The target is a blue (type 1) copper domain-containing protein from Sulfobacillus.

Target sequence: MDQHLQSATSTHFTHFAMTPPPDASVDSQENRIIFHNQHVQMDVAALSREFSDVMFHIGGLDDPRIIIPLGSDVTVNFQNQDTANPHGWRLIADKPPFQNPQSAAHKPLAFVGSEVGVTNPQESGQAHFTANQAGIYTYICPVSEDGGIGLYGIFEVSPSH

Starting minibinder: SDEELFERAAAIFEATADKPLKVQEDTLEKLIEKIRSDKGSPETLAYLEEKKREVEARMRAAQ

In silico complex, binder last:
């Protein structure tokens, strides 16, 4: 796909990460997405044009709290929709509040495979992992000249009943 | 510098003006954490804390 066409076809990106994920409830008032089964498909965009890359976009929300069942098989489809800066997506074994959000971005992964590496502007990546330990984690971009301001959110793995 | 930290924080918060109040609150919490980490001025923290109180009051009024 032509780089020029991607810029001119911003509508091409308007649906990615803008609609509710499968089997999920999206609550814009609480800025929260709850997945209801153990096969999680999550589209994640690093947005930029109006906010110098400070928020992830997921299910039409900005840096929402994500709640999934314990034991879920998770696929993350990541698009870097920024035209200038690289971005990534890491699910780390830590939770806010952080003393230093920028250094938090480089902490150990929460699960084996729970990251999309550094992804160039207008390119895509994928992560796949099993969320086999209940807890509260952080998804965060490891790439930022300003540290981690705004490019992180809460990822909760909730025990199933 | 503190001036740069303040200008960046204010710009990020102002960009959330058309977002749900919860997003505005979440953003302010992140900014306060970052400014504390970077040892920003008491004035910058006071600005962000004031904005957070305003957003929280609006959230209560909307319930």

All structures here are computer models, and the effects on binding are predicted from them rather than measured.

## Variant 1

In the starting binder, R8 forms a salt bridge with target D146, K22 rests against target E30 and N31, and K34 against target I149. Does R8→K + K22→E + K34→Y outperform this first incumbent?

Result: No, it is predicted to underperform badly. The model cannot place it reliably on the target. A negative charge beside target E30 may be unfavorable, but the edits cannot be judged separately.

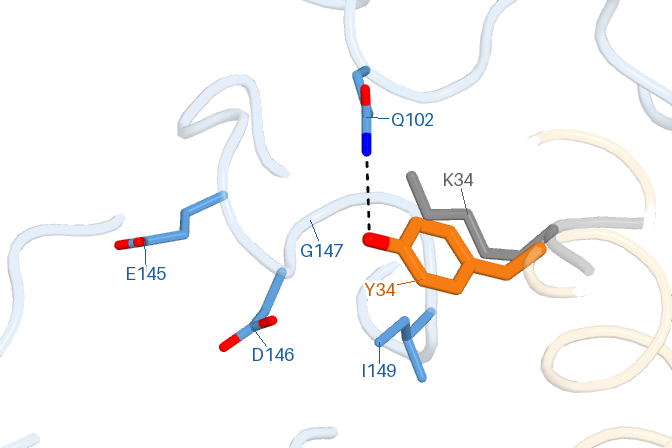
K34→Y near target Q102, E145, D146 and I149, with the old side chain gray, the new one orange and target residues blue. Throughout, dashed lines are the polar contacts of just the one model drawn; only those that persist from model to model count as bonds in the text.

## Variant 2

Binder V23, in helix 2, lies against target N31. Is binding gained or reduced with V23→T?

Result: Predicted binding is gained, and this variant becomes the incumbent. T23 hydrogen-bonds to target N31 and touches target D62, while binder P20 and K22 reach target S28 and Q29, respectively. Threonine probably helps by offering a hydroxyl to a polar patch while keeping valine's size.

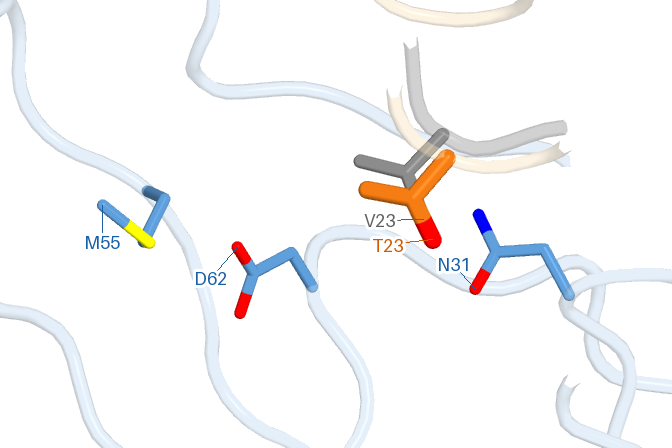
V23→T beside target N31, M55 and D62.

## Variant 3

Binder R8 now pairs with target E145, E33 touches target P97 and hydrogen-bonds to target Y152, and E43 in helix 3 has no stable contact. Where does R8→I + E33→F + E43→D stand relative to the incumbent?

Result: Far behind in predicted binding. I8 meets target F51, and F33 meets target F98 and P101. However, the binder shifts, losing the T23 hydrogen bond and the packing of I12 and K19 against target I149 and D62. Those losses may outweigh the new hydrophobic contacts.

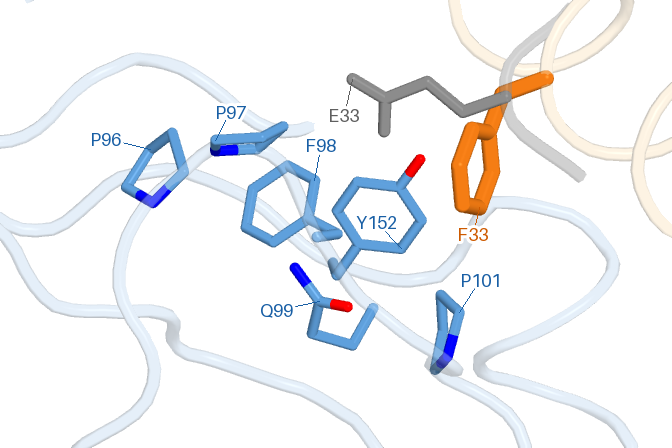
E33→F among target P97, F98, P101 and Y152.

## Variant 4

In helix 2, binder K22 lies along target Q29, E30 and N31, and binder L31 touches target I149. Does K22→L + L31→A outperform the incumbent?

Result: No, it is expected to bind far worse, and no dependable placement emerges. Leucine may suit that polar patch poorly, or alanine may be too short to cover target I149.

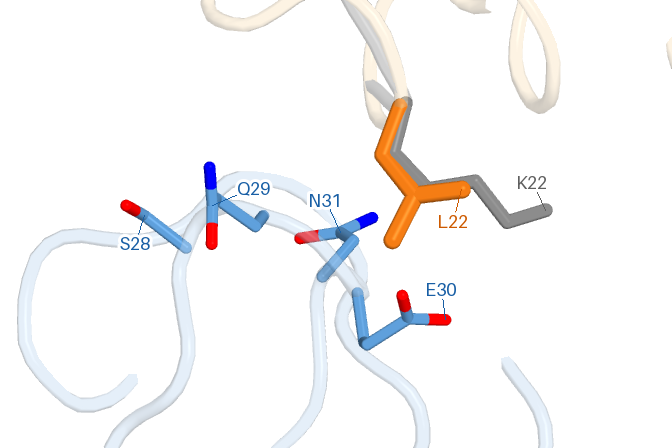
K22→L overlaid on the incumbent's pose, near target S28, Q29, E30 and N31.

## Variant 5

Binder D26 hydrogen-bonds to target N31. Binder K30 forms a salt bridge with target D63 and lies against target Y152, bonding to its backbone. Is binding gained or reduced with D26→L + K30→R?

Result: Sharply reduced in the prediction, with the binder's position left uncertain. Leucine's side chain cannot hydrogen-bond, and arginine's broader tip may not fit where lysine's does. Either could be responsible.

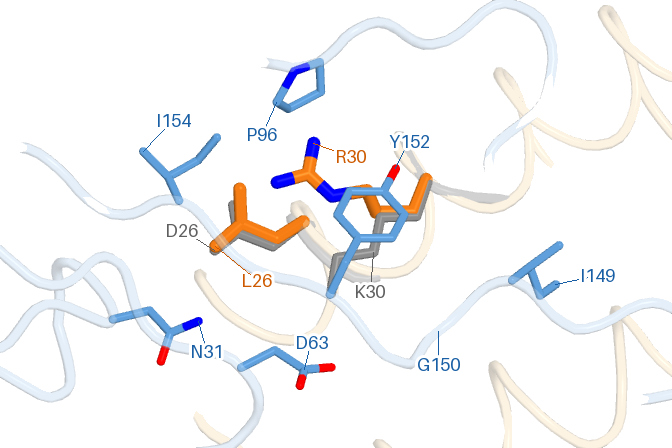
D26→L + K30→R superimposed on the incumbent's pose, with target N31, D63 and Y152.

## Variant 6

Binder K19, in a loop, forms a salt bridge with target D62. E33 contacts target P97 and Y152, and S37 hydrogen-bonds to the backbone of target Q99. Where does K19→L + E33→Y + S37→K stand against the incumbent?

Result: Its computed binding falls far behind. No trustworthy complex is available to inspect, though removing the charge that pairs with target D62 is a plausible cost.

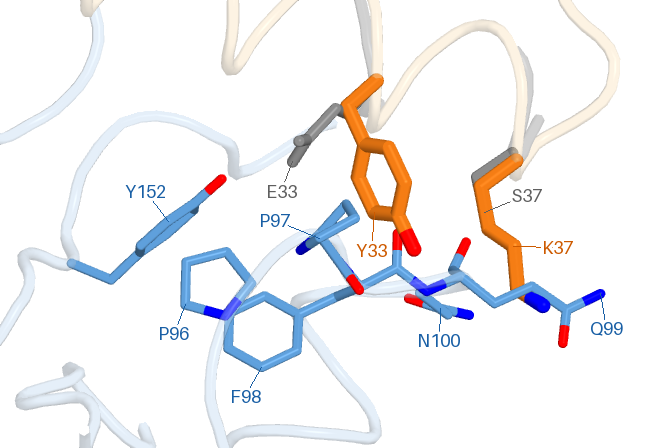
E33→Y + S37→K placed on the incumbent's pose, near target P97, Q99 and Y152.

## Variant 7

Binder A15, in helix 1, touches target S52, while T23 bonds to target N31 and touches target D62. Does A15→T + T23→Q outperform the incumbent?

Result: No, the model has it underperforming by a wide margin. T15 only grazes target F51, and Q23 meets target N31 without the hydrogen bond. Binder R8, K19 and K22 also lose contacts. Glutamine is polar but may be too long for this spot.

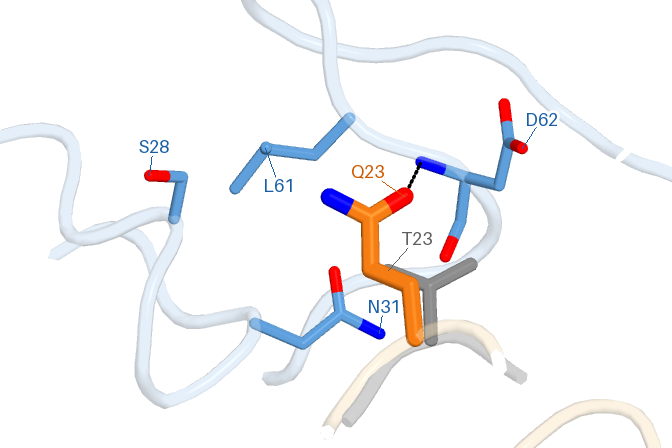
T23→Q beside target S28, N31, L61 and D62.

## Variant 8

Binder E7, in helix 1, has no lasting contact, while K34, in helix 2, sits against target P101, G147 and I149. Is binding gained or reduced with E7→R + K34→L?

Result: Gained, by prediction, and both edits pass into the incumbent. R7 brushes target F51, and L34 rests on target I149. The binder shifts: R8 trades its salt bridge with target E145 for a hydrogen bond to the backbone of target G147, and S37 loses its bond to target Q99. Leucine may suit its nonpolar neighbor better than lysine, or R7 may complement the acidic surface.

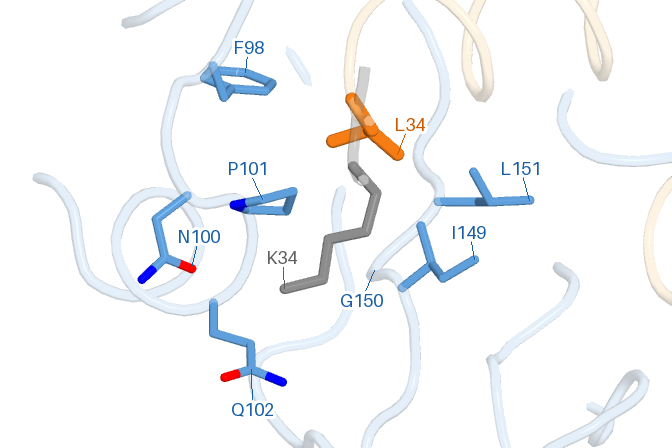
K34→L among target F98, P101, I149 and L151.

## Variant 9

Binder K22 still lines target Q29, E30 and N31, while S37 now only skims target Q99. Where does K22→M + S37→D stand relative to the incumbent?

Result: Far behind in modelled binding, without a reliable placement. Methionine keeps much of lysine's length, hinting that charge matters near target E30, although D37 could also be at fault.

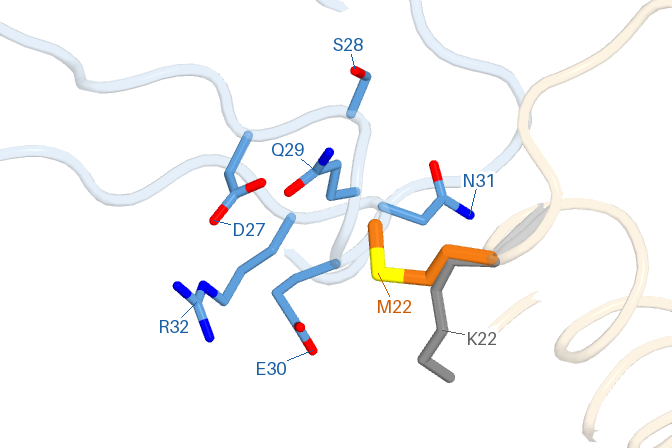
K22→M overlaid on the incumbent's pose, along target D27 through R32.

## Variant 10

Binder A9 hardly reaches target I149, loop residue P20 touches target S28, and E33 leans on target P97. Does A9→E + P20→V + E33→R outperform the incumbent?

Result: No, its predicted binding is much weaker. The model settles on no convincing arrangement, so contacts cannot explain the loss. Replacing proline might loosen the binder's loop.

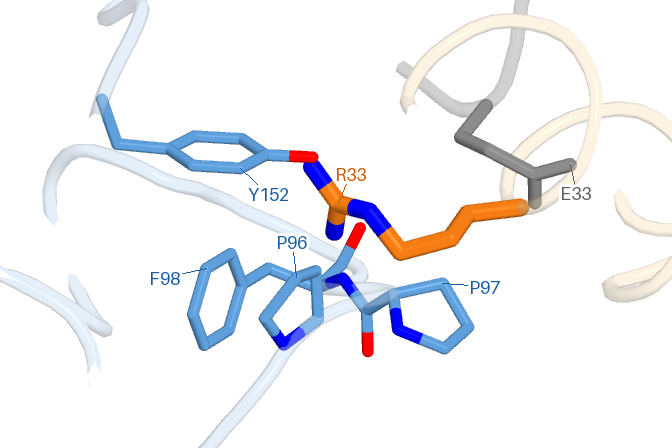
E33→R set onto the incumbent's pose, with target P96, P97, F98 and Y152.

## Variant 11

Binder R8 lies against target F51 and bonds to the backbone of target G147, while K19 pairs with target D62. Is binding gained or reduced with R8→K + K19→H?

Result: Greatly reduced, according to the model. K8 merely grazes target I149, and H19 offers target D62 a hydrogen bond in place of a salt bridge. Lysine probably lacks arginine's reach, and histidine is usually uncharged.

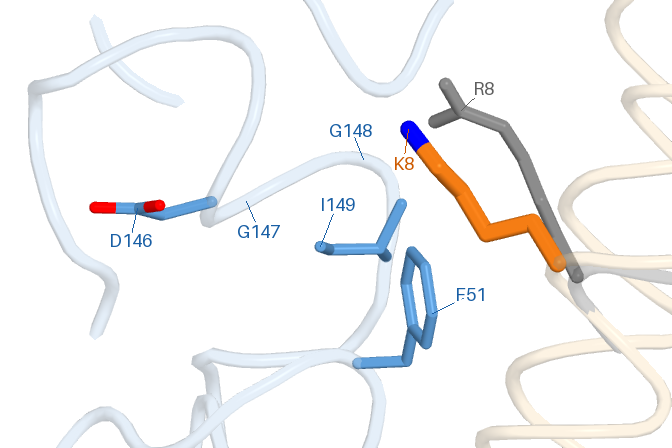
R8→K near target F51, D146, G147 and I149.

## Variant 12

Binder A11, in helix 1, nestles against target E50 and F51. K19 pairs with target D62, and T23 bonds to target N31. Where does A11→M + K19→R + T23→F stand against the incumbent?

Result: Behind in predicted binding. R19 keeps the salt bridge and F23 meets target M55 and D62, but M11 finds no stable partner. The binder shifts, and positions 22, 23 and 26 lose their interactions with target N31, perhaps because the larger side chains displace it.

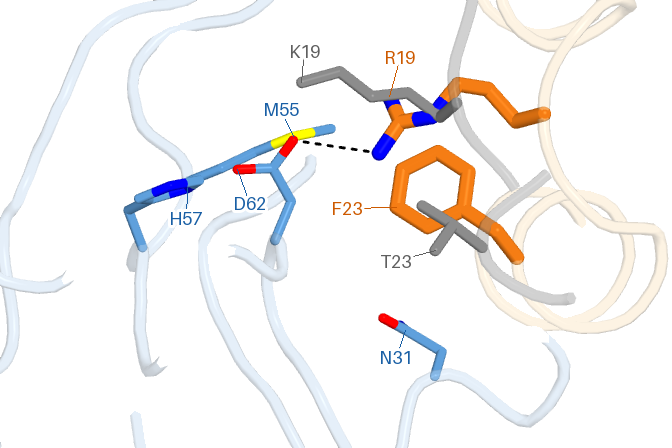
K19→R + T23→F beside target N31, M55, H57 and D62.

## Variant 13

Binder R8 contacts target F51 and G147, K30 bonds to the backbone of target Y152, and V55 in helix 3 makes no consistent contact. Does R8→I + K30→R + V55→L outperform the incumbent?

Result: No, it is computed to underperform severely and cannot be positioned with confidence. Disturbing the hydrogen bonds of R8 or K30 seems a likelier cause than the helix 3 edit.

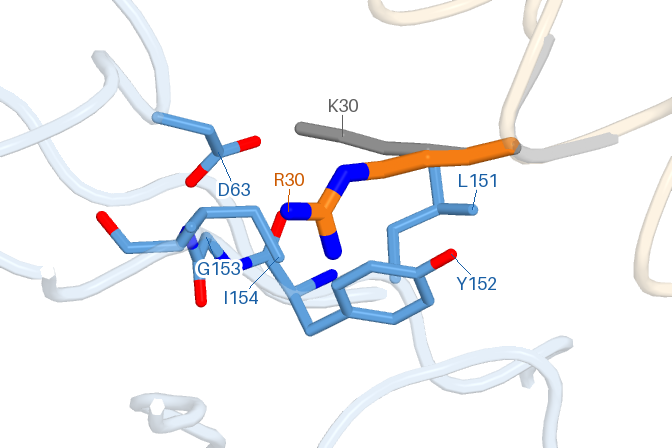
K30→R superimposed on the incumbent's pose, near target D63, Y152 and I154.

## Variant 14

Binder K22 runs along target Q29 to N31, and neighboring T23 hydrogen-bonds to that same N31. Is binding gained or reduced with K22→Q + T23→I?

Result: Expected binding is much reduced, and the complex is poorly defined. The edits remove a charge and a hydroxyl from one polar patch, and either loss may matter.

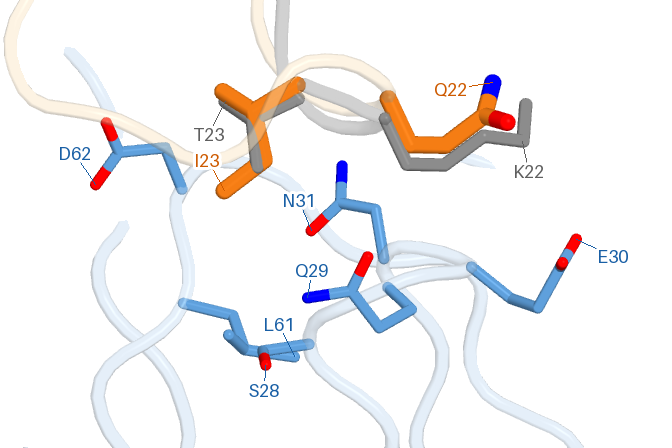
K22→Q + T23→I with target Q29, E30, N31 and D62.

## Variant 15

Binder R8 engages target F51 and G147, and K19 holds its salt bridge to target D62. Where does R8→H + K19→L stand relative to the incumbent?

Result: Far behind, the model predicts, with no clear binding geometry. Giving up both positive charges probably suits this acidic site poorly.

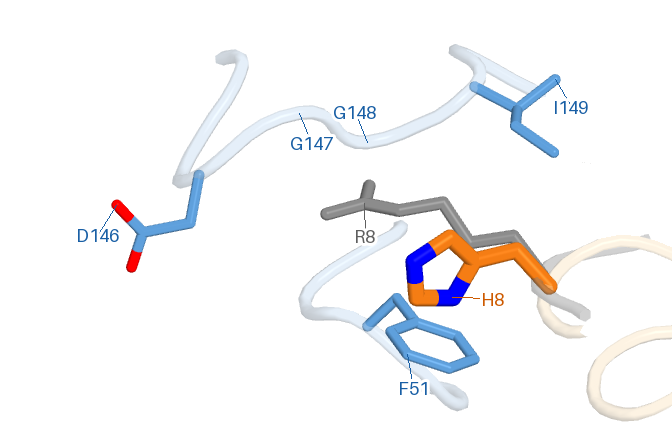
R8→H placed on the incumbent's pose, near target F51, D146 and G147.

## Variant 16

Binder E33, in helix 2, rests on target P97. Does E33→K outperform the incumbent?

Result: No, this edit alone causes a large predicted loss. K33 scarcely reaches target P97, R8 loses its bond to target G147, and P20 leaves target S28. The charge reversal appears to unsettle even distant parts of the interface, though the contacts do not show how.

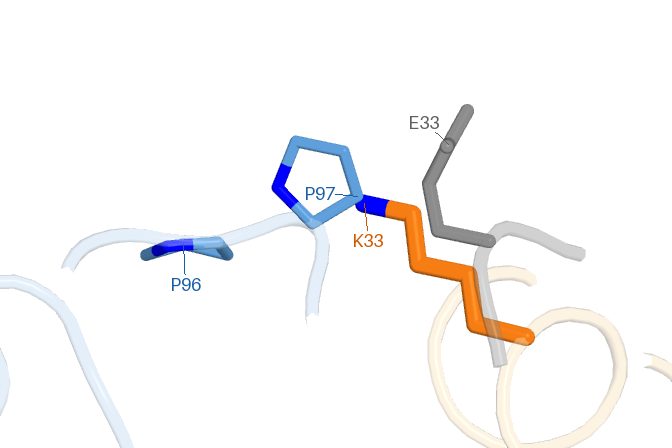
E33→K beside target P96 and P97.

## Variant 17

Binder T23 uses its hydroxyl to bond to target N31. Is binding gained or reduced with T23→Y?

Result: Predicted binding is heavily reduced. Y23 bonds instead to target R49 and touches target D62. Binder R8 loses its hydrogen bond, and P20 and L31 part from target S28 and I149. Tyrosine likely holds its hydroxyl too far out to replace threonine.

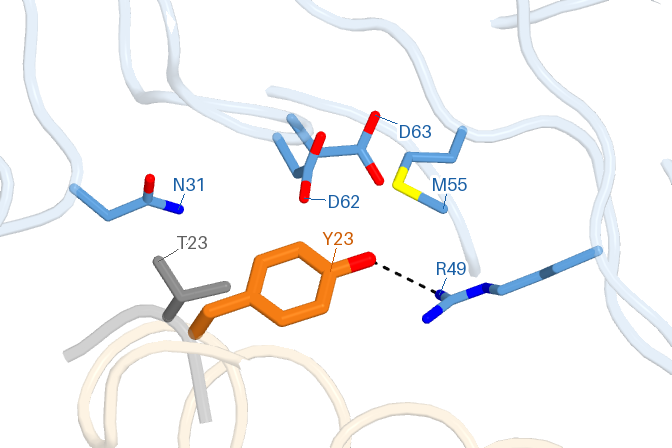
T23→Y among target N31, R49, M55 and D62.

## Variant 18

Along helix 2, binder E33 touches target P97, L34 touches target I149, and S37 grazes target Q99. Where does E33→W + L34→D + S37→A stand against the incumbent?

Result: Ahead in predicted binding, so it becomes the incumbent. W33 covers target P96 and P97, and A37 meets target P101. D34 tucks among target P101, G148, I149 and Y152, hydrogen-bonding to Y152 and the G150 backbone. Binder I12 and K30 gain contacts with target L151 and G150, although R8 loses its backbone bond. Aromatic rings stack well on prolines, and the new hydrogen bonds may offset the cost of enclosing aspartate, but no edit can be credited alone.

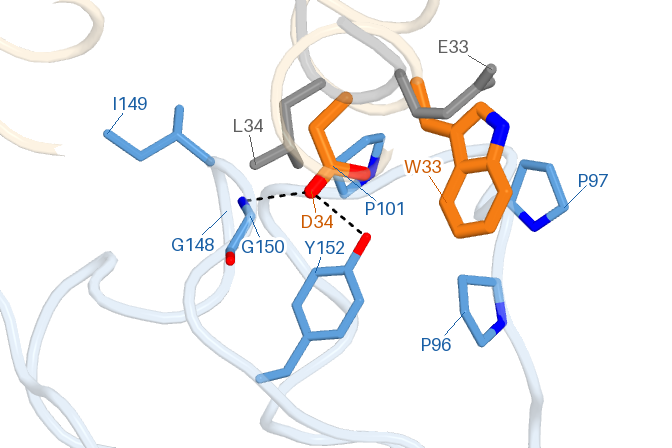
E33→W + L34→D with target P96, P97, P101, G150 and Y152.

## What the target favors

Variant 18 is the best design, predicted to bind far better than the start. It carries E7→R + V23→T + E33→W + K34→D + S37→A.

Final sequence: SDEELFRRAAAIFEATADKPLKTQEDTLEKLIWDIRADKGSPETLAYLEEKKREVEARMRAAQ

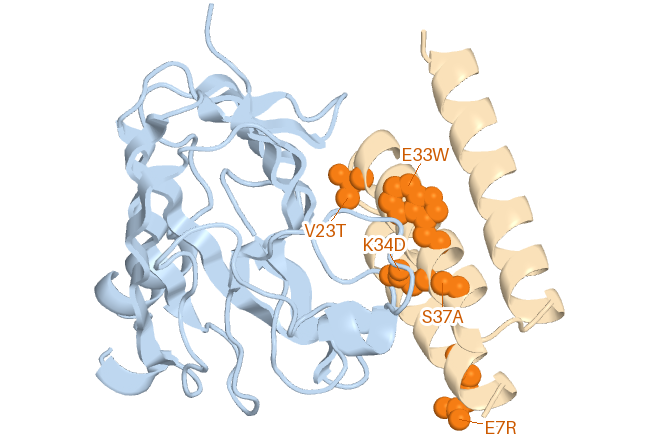
The final complex, with the target pale blue, the binder pale orange and side chains that differ from the start as orange spheres.

The predictions favor a small hydrogen-bonding side chain at binder position 23, where threonine joins D26 in holding target N31. They also favor keeping K19 paired with target D62, K22 beside target E30, K30 on the backbone of target Y152, and R8 against target F51, where it ends up forming a salt bridge with target D53. Every variant replacing one of these basic residues fares worse, though always with other edits present.

Nonpolar binder residues supply the packing: A11 on target F51, and I12 and L31 on target I149. Around the target's proline-rich stretch and Y152, the preferred combination is aromatic W33, hydrogen-bonding D34 and small A37. An aromatic at 33 is no guarantee, since phenylalanine and tyrosine there appear in losing combinations.

The clearest things to avoid in the binder are tyrosine at 23 and lysine at 33, each predicted to be costly alone. More tentatively, the predictions discourage other large side chains at 23 and any new contact that comes at the expense of the hydrogen bonds to target N31.